The target is a SagB-type dehydrogenase family enzyme from Actinomycetes.

Target sequence: MSRAKGTRIDLTSSLEDGAVARLVQRRRSIKSYRSVPVDVAQLTRLLSTTVGHGASRPYGSAHARYDIVVTVVAGAVDGLASGVYRYLPVEHALVSVESGDYRARLARATLDANWLAGCPVVLLLSADFGAANTAFVTQMSGRGERFCWFEAGLIAQNVYLWVTENALGTVFLGGIDSVQAQAVTQRLIPQGHTVLGLLPVGYPNDRSVSDTPGAQ

Starting nanobody, numbered sequentially along the chain: EVQLVESGGGLVQPGGSLRLSCAASGFTFSSFSSIHWVRRAPGKGEELVARILPSFGTTYYADSVKGRFTISADISKNTAYLQMNSLRVEDTAVYYCARPPDNIIILSSSLAFLHWGQGTLVTVSS

A model of the two together, with the target as the first chain:
């Protein structure tokens, strides 16, 4: 019945890990945040490090398309008016889309994430699946959409690592698909886009996630 | 009709000071307004020197001028200023006042979307 076994190779980790390994090990999902603003300098470094950096972006994209659009829901950012902003990676700029604090509305639309109303900023990741799929239509149906999900994950991991290094917190909330969440997010993202996920960013409530500083 | 008019340029010795003014007309400062000082040195490209969001007082400075230059704004006069202290020969340039559309906030040293004034010459020479 059972094919007994193949050859087994035991992979034992070293005690001396590099900076990347230490950040990955410290990475946590944070769902409870202090009522403390971030400032626009922190937001600027977050966006430029994780999403944009001139013409050379900090993650891979098939055919260098970079189909993910990042929308910033700013509620408590010192130096920036509350509002909904589109991030332009190449120019390192924000374009105002809506005025006012949409965090409470977003939180109510996500019933199991009511704590979002207390986060200083929330990143929305979205893509135009139609445009992406058309760009790859000669290869395979739906291939462009697949790449959009890959890229959303790459950005999300960049955000996880950056917040870990900077004593902040995040969690990647996969697409919440309630009718209420769709109605709220659709008015905040570009027309024809689908939301791929949300990334709140703020100071964690739990001090244990801010463990003893490493050698670096 | 939106206009930005720079003034205050001139000839100054190394170690000296100048104050540039940028008078805005055709619009008033808002919570999204920003004013930029950009310079073009002889034979070189454009460099963002400083930026201010007048409603918040939020500023940015190029590393080359930090600690020596101060950007400020007087909302009631619709005017921005660049105080330049401890001037060096390499600060010699035409200095331009510039702004993006009100719905755009530039987070870095990018010069994208800027509408430029006519410029004022600053010469630092012994």
């Amino acid at each position: 019945m059972s094919r007994a076994k193949g050859t087994r190779i035991d992979l034992t980790s070293s005690l001396e890990d590099g900076a990347v390994a230490r950040l990955v090990q410290r990475r946590r999902s944070i769902k409870s945040y202090r009522s403390v603003p971030v400032d626009v300098a922190q937001l600027t470094r977050l966006l430029s490090t994780t999403v944009g950096h001139g013409a050379s972006r900090p993650y891979g994209s098939a055919h260098a398309r970079y189909d993910i659009v990042v929308t910033v829901v700013a509620g408590a950012v010192d130096g920036l008016a509350s509002g909904v902003y589109r991030y332009l990676p190449v120019e390192h700029a924000l374009v105002s889309v809506e005025s006012g604090d949409y965090r409470a509305r977003l939180a109510r639309a996500t019933l199991d994430a009511n704590w979002l109303a207390g986060c200083p900023v929330v990143l929305l990741l979205s893509a135009d699946f139609g445009a992406a799929n058309t760009a790859f239509v000669t290869q395979m149906s739906g291939r462009g959409e697949r790449f959009c999900w890959f890229e959303a994950g790459l950005i999300a991991q960049n955000v996880y690592l950056w917040v870990t290094e900077n004593a902040l917190g995040t969690v990647f909330l996969g697409g919440i698909d309630s009718v209420q969440a769709q109605a709220v997010t659709q008015r905040l993202i570009p027309q024809g886009h689908t939301v791929l996920g949300l990334l709140p960013v703020g100071y964690p409530n739990d001090r244990s996630v801010s463990d003893t500083p490493g050698a670096q | 009709e939106v206009q930005l008019v720079e003034s205050g340029g001139g000839l100054v010795q190394p170690g000296g000071s100048l104050r540039l003014s940028c008078a805005a007309s055709g619009f008033t400062f808002s919570s999204f307004s920003s004013i930029h000082w950009v310079r073009r040195a002889p034979g070189k490209g454009e460099e963002l020197v400083a930026r201010i969001l007048p409603s918040f007082g939020t500023t940015y400075y190029a590393d080359s001028v930090k600690g020596r230059f101060t950007i400020s704004a007087d909302i009631s006069k619709n005017t921005a200023y660049l105080q330049m202290n401890s001037l060096r020969v390499e600060d010699t340039a035409v200095y331009y006042c510039a702004r993006p559309p009100d719905n755009i906030i530039i987070l870095s040293s990018s010069l994208a979307f800027l509408h430029w004034g006519q410029g004022t010459l600053v010469t630092v020479s012994s």

All structures and outcomes here are computed predictions about the interface, not measurements.

## Candidate 1

The binder's CDR2 loop takes leucine in place of Ser55, isoleucine in place of Phe56 and serine in place of Thr58. Ser55 has no steady contact, Phe56 lies against target Gly79, Leu80 and Ala81, and Thr58 grazes target Val40 and Gly79. Is this candidate expected to keep, gain or lose binding?

Result: It is expected to gain binding, and becomes the parent sequence. Ile56 keeps phenylalanine's partners, Ser58 hydrogen-bonds to the target's Gly79 backbone, and binder Ile105 reaches target Leu80, while Leu55 finds no steady partner. CDR2 may sit better, but no single substitution can be credited.

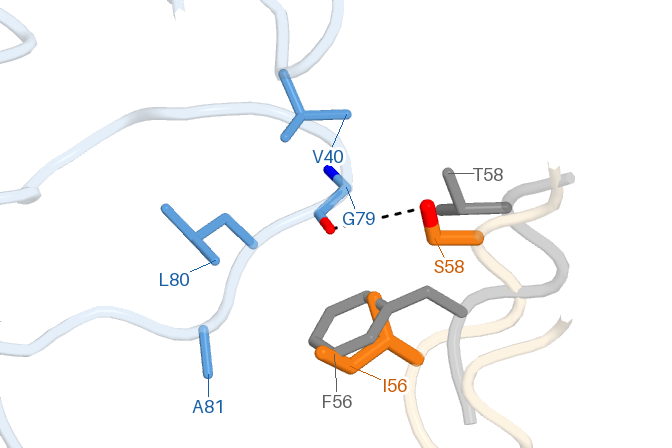
Isoleucine in place of Phe56 and serine in place of Thr58 (old side chains gray, new orange), with target Val40, Gly79, Leu80 and Ala81 (blue). Here and below, any dashes link polar atoms that lie close in one sampled model; the text goes by what most predictions agree on, which may be fewer bonds.

## Candidate 2

This candidate has leucine in place of Ile52, isoleucine in place of Leu53 and threonine in place of Ser58. Ile52 lacks a steady contact, Leu53 brushes target Gly79, and Ser58 bonds to that glycine's backbone. Does predicted affinity rise or fall?

Result: It falls sharply, and the binder cannot be placed reliably on the target. No contacts are available to show which substitution is responsible.

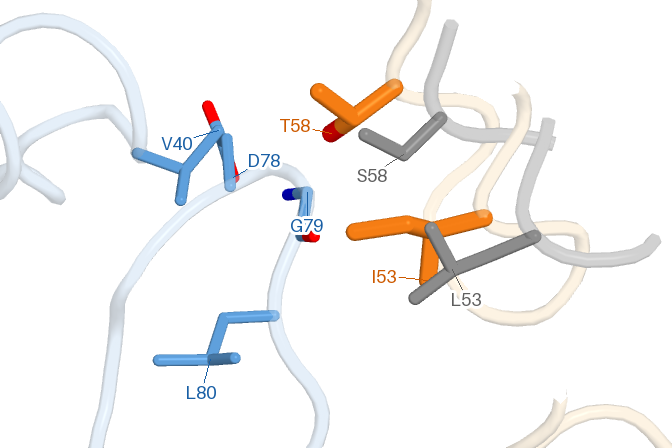
Threonine in place of Ser58 and isoleucine in place of Leu53, overlaid on the parent's pose beside target Val40, Asp78, Gly79 and Leu80.

## Candidate 3

The binder takes methionine in place of Phe32, glycine in place of Leu53 and proline in place of Ile105. Phe32, in CDR1, rests on target Tyr85 and Ser96, and Leu53 skims target Gly79. Ile105, in CDR3, touches target Leu80 and Tyr85 and shares a backbone hydrogen bond with target Leu94. Is the predicted effect on affinity positive, negative or null?

Result: Strongly negative, with no dependable bound structure. Proline lacks an amide hydrogen and could disrupt pairing with the target strand, although the other substitutions may contribute.

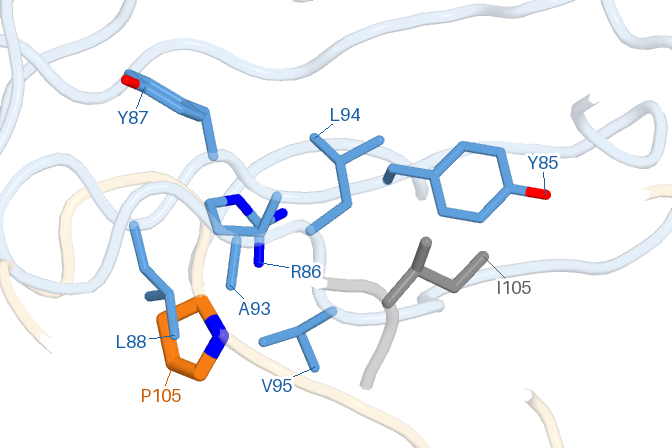
Proline in place of Ile105, overlaid on the parent's pose near target Tyr85, Tyr87 and Leu94.

## Candidate 4

The only substitution is threonine in place of Ser58, which touches target Gly79 and bonds to its backbone. Does this make a weaker predicted binder?

Result: No, a stronger one, and it becomes the parent sequence. Thr58 keeps both interactions, so the contacts do not explain the gain, though its extra methyl group may steady the hydroxyl. Candidate 2's loss therefore probably involves binder position 52 or 53.

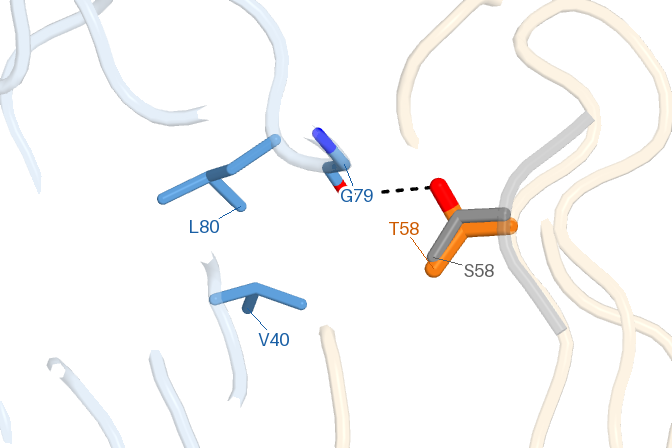
Threonine in place of Ser58, beside target Val40, Gly79 and Leu80.

## Candidate 5

Consider glutamate in place of Ser31, tyrosine in place of Phe32 and isoleucine in place of Ser110. Ser31 grazes target Ala81, Phe32 meets target Tyr85, Ser96 and Ser99, and Ser110 hydrogen-bonds to the target's Glu91 backbone. Do they raise, lower or preserve modelled binding?

Result: They lower it greatly, leaving the binder's placement uncertain. Isoleucine has no hydroxyl to bond with, and tyrosine may crowd phenylalanine's site, but these effects cannot be separated.

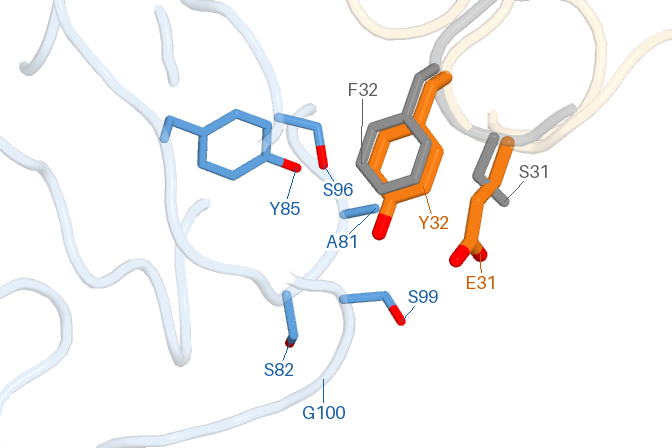
Tyrosine in place of Phe32 and glutamate in place of Ser31, with target Ala81, Tyr85, Ser96 and Ser99.

## Candidate 6

Here the binder has phenylalanine in place of Ile56, which leans on target Leu80. Is this deleterious to predicted binding?

Result: Yes, it is deleterious. Phe56 touches target Gly79, Leu80 and Ala81, but binder Thr58 loses its bond to target Gly79, and binder Phe32 leaves target Ser99. The larger ring seems to gain contact by displacing other parts of the binder.

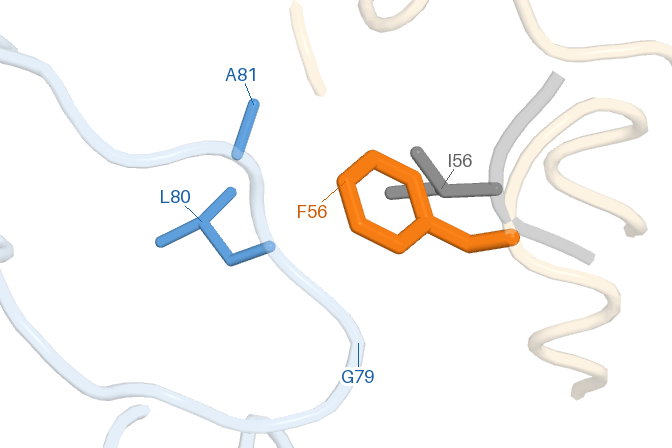
Phenylalanine in place of Ile56, with target Gly79, Leu80 and Ala81.

## Candidate 7

This candidate has arginine in place of Leu53, which only just reaches target Gly79. Should we expect it to keep, gain or lose binding?

Result: It is expected to lose binding. Arg53 hydrogen-bonds to the target's Gly79 backbone, while binder Thr58 stops doing so. Binder Leu107 gains target Ala93, but Ile56 loses target Leu80 and Phe32 loses target Ser99. Arginine may compete with threonine and unsettle CDR2.

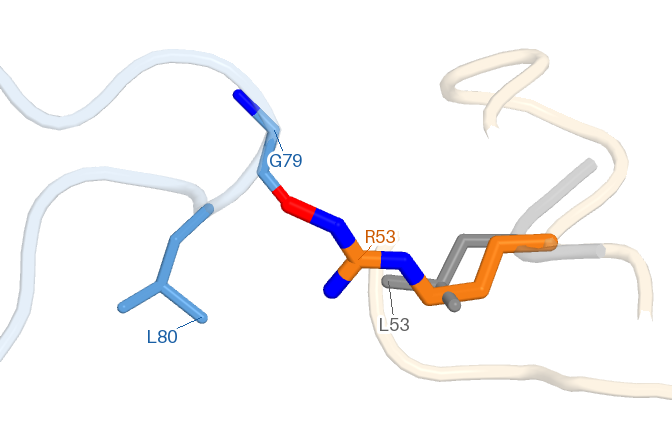
Arginine in place of Leu53, beside target Gly79 and Leu80.

## Candidate 8

The substitution is glutamate in place of Thr58, which sits against target Gly79 and bonds to its backbone. Does the binder gain or lose computed affinity?

Result: It loses a great deal, and no trustworthy complex emerges. Serine and threonine each offer a short side chain with a hydroxyl, whereas the longer, negatively charged glutamate probably suits this backbone poorly.

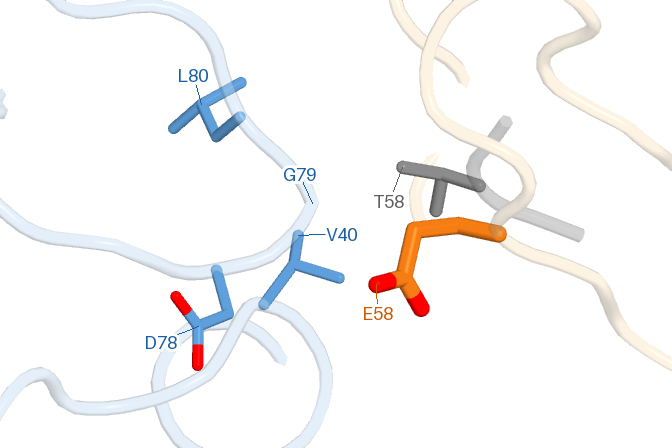
Glutamate in place of Thr58, with target Val40, Asp78, Gly79 and Leu80.

## Candidate 9

The binder takes glutamine in place of Phe32, which contacts target Tyr85, Ser96 and Ser99. Is the effect on predicted affinity positive, negative or null?

Result: Strongly negative. Gln32 touches target Ala81 and hydrogen-bonds to target Tyr85, and CDR3 adds contacts with target Leu94 and Val95. However, binder Ile56 and Thr58 lose their hold on target Leu80 and Gly79. A polar bond apparently cannot replace the ring's broad, nonpolar face.

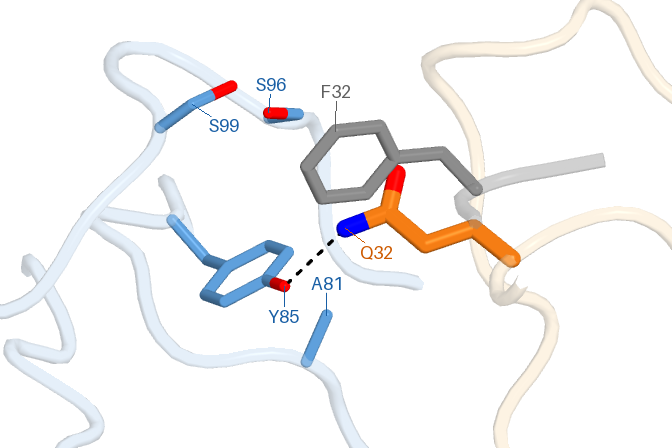
Glutamine in place of Phe32, with target Ala81, Tyr85, Ser96 and Ser99.

## Candidate 10

CDR3 receives valine in place of Asn103, whose backbone hydrogen-bonds to that of target Ser96. Does this weaken modelled binding?

Result: Yes, greatly. Val103 keeps the bond and adds contact with target Val95, but binder Phe32 loses target Ser99, and binder Ser110 loses its bond to target Glu91. Valine branches close to the backbone and may reshape the loop, though the contacts only partly explain so large a drop.

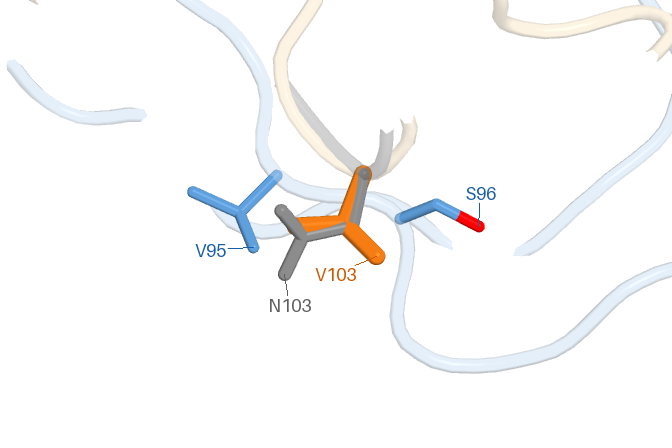
Valine in place of Asn103, beside target Val95 and Ser96.

## Candidate 11

Consider lysine in place of Ser108, a CDR3 residue resting against target His92. Does it raise, lower or preserve predicted binding?

Result: It lowers it steeply, and the binder finds no convincing position. A long, charged side chain may be hard to accommodate beside the histidine.

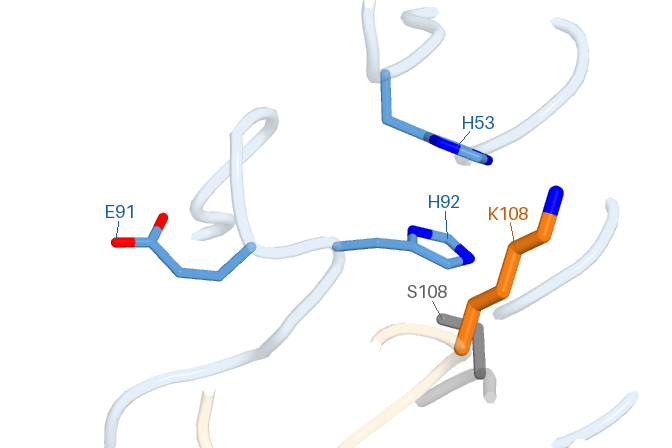
Lysine in place of Ser108, with target His53, Glu91 and His92.

## Candidate 12

Now the binder has glycine in place of Ser108, the same neighbor of target His92. Is this deleterious to computed binding?

Result: No, it is advantageous, and this becomes the parent sequence. Gly108 only brushes target Thr44 and His92, but binder Ile104 gains target Val95, and binder Leu107 and Phe113 both gain target Ala93. Glycine's small size and flexibility may let CDR3 settle along the target strand.

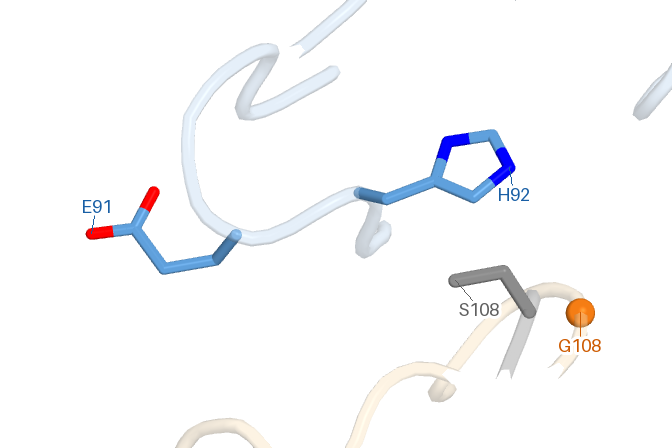
Glycine in place of Ser108, beside target Glu91 and His92.

## Candidate 13

This candidate has glycine in place of Leu53, which makes glancing contact with target Gly79. Is it expected to keep, gain or lose binding?

Result: It is expected to lose binding. Gly53 has no steady partner. Binder Leu55 now meets target Gly79, but Ile56 loses target Gly79 and Leu80, and Phe32 loses target Ser96. Leu53 may matter chiefly by supporting the binder's own loops.

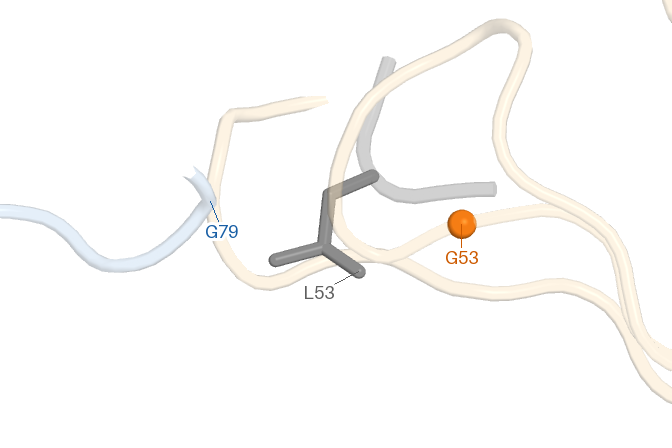
Glycine in place of Leu53, near target Gly79.

## Candidate 14

The substitutions are glycine in place of Ser31, asparagine in place of Leu107 and alanine in place of Gly108. Ser31 skims target Ala81, and Gly108 skims target Thr44 and His92. Leu107 nestles against target Tyr87, His92, Ala93 and Leu94, pairing its backbone with that of His92. Does the binder gain or lose predicted affinity?

Result: It loses heavily, with no reliable docking. Polar asparagine at a largely hydrophobic site is a plausible cause, but it is not tested alone.

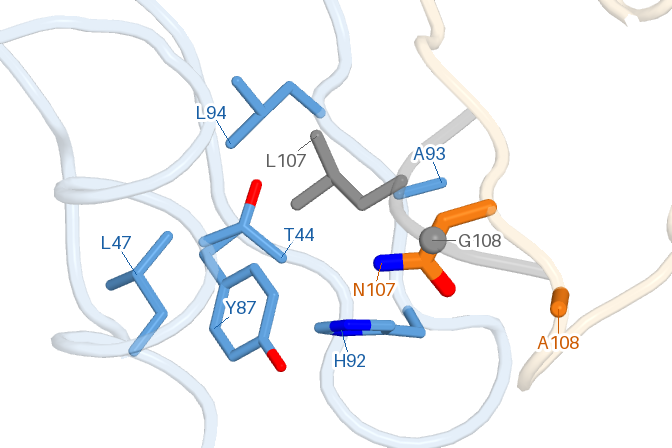
Asparagine in place of Leu107 and alanine in place of Gly108, overlaid on the parent's pose near target Thr44, Tyr87, His92 and Leu94.

## Candidate 15

The binder takes phenylalanine in place of Ile56, valine in place of Ile104 and glycine in place of Ser110. Ile56 touches target Gly79 and Leu80, Ile104 touches target Val95, and Ser110 bonds to the target's Glu91 backbone. Is the modelled effect on affinity positive, negative or null?

Result: Strongly negative. Phe56 adds target Ala81, but Val104 merely grazes the target strand and Gly110 has no steady contact. Binder Thr58 loses target Gly79, and Ile105 loses target Leu80. Phenylalanine is unfavorable alone in candidate 6, and the two smaller side chains may deepen the loss.

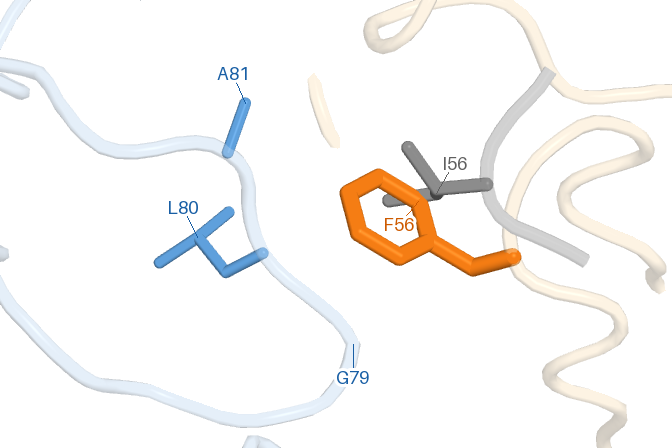
Phenylalanine in place of Ile56, beside target Gly79, Leu80 and Ala81.

## Candidate 16

This candidate has proline in place of Phe32, arginine in place of Ile105 and isoleucine in place of Leu107. Phe32 meets target Tyr85, Ser96 and Ser99. Ile105 touches target Leu80 and bonds to the target's Leu94 backbone, while Leu107 lies against target Tyr87 and His92 through Leu94. Is the predicted binding weaker?

Result: Yes, far weaker, and the bound arrangement is unresolved. Three hydrophobic contact residues change in shape or charge together, so none can be singled out.

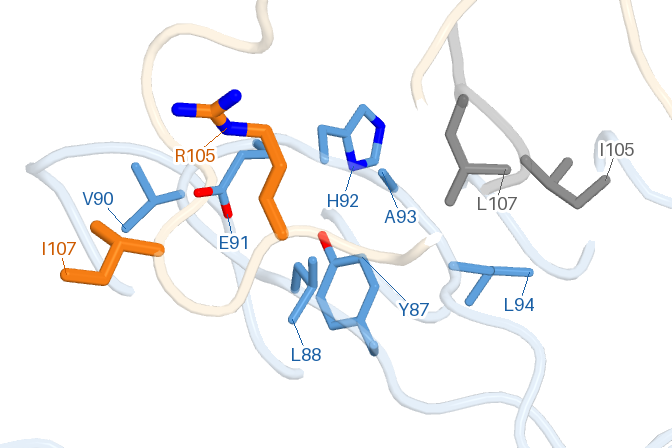
Isoleucine in place of Leu107 and arginine in place of Ile105, overlaid on the parent's pose near target Tyr87, Leu88, His92 and Leu94.

## What the predictions favor

Candidate 12 is the best overall, with far better predicted binding than the start. It carries leucine in place of Ser55, isoleucine in place of Phe56 and glycine in place of Ser108, with position 58 back to threonine.

Final sequence: EVQLVESGGGLVQPGGSLRLSCAASGFTFSSFSSIHWVRRAPGKGEELVARILPLIGTTYYADSVKGRFTISADISKNTAYLQMNSLRVEDTAVYYCARPPDNIIILGSSLAFLHWGQGTLVTVSS

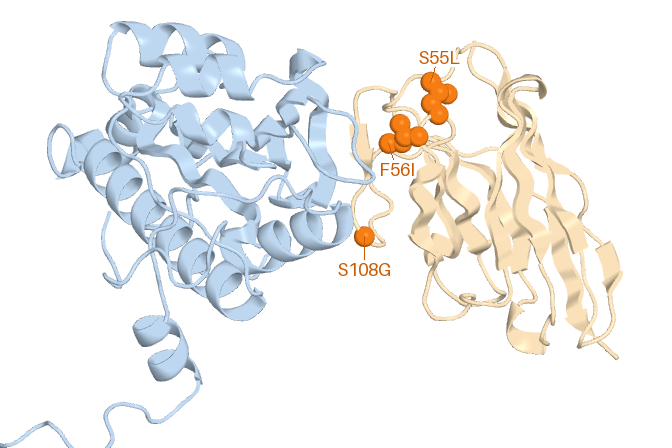
The final complex, with the target pale blue, the binder pale orange and side chains that differ from the start as orange spheres.

The predictions favor a CDR3 that pairs with the target strand, binder Asn103, Ile105 and Leu107 making backbone bonds to target Ser96, Leu94 and His92 respectively. Hydrophobic side chains at binder positions 104, 105, 107 and 113 cover the surrounding surface, Ser110 bonds to the target's Glu91 backbone, and glycine does best of the residues tried at 108.

Elsewhere on the binder, they favor phenylalanine at 32 against target Tyr85, leucine at 53, isoleucine at 56 against target Leu80, and threonine at 58 bonded to target Gly79.

They disfavor long, charged side chains at binder positions 53, 58 and 108, glycine at 53, glutamine at 32, phenylalanine at 56 and valine at 103. Substitutions at 105 and 107 also look risky, though they appear only in combinations. Above all, the predictions warn against gaining one contact at the cost of those already holding the loops in place.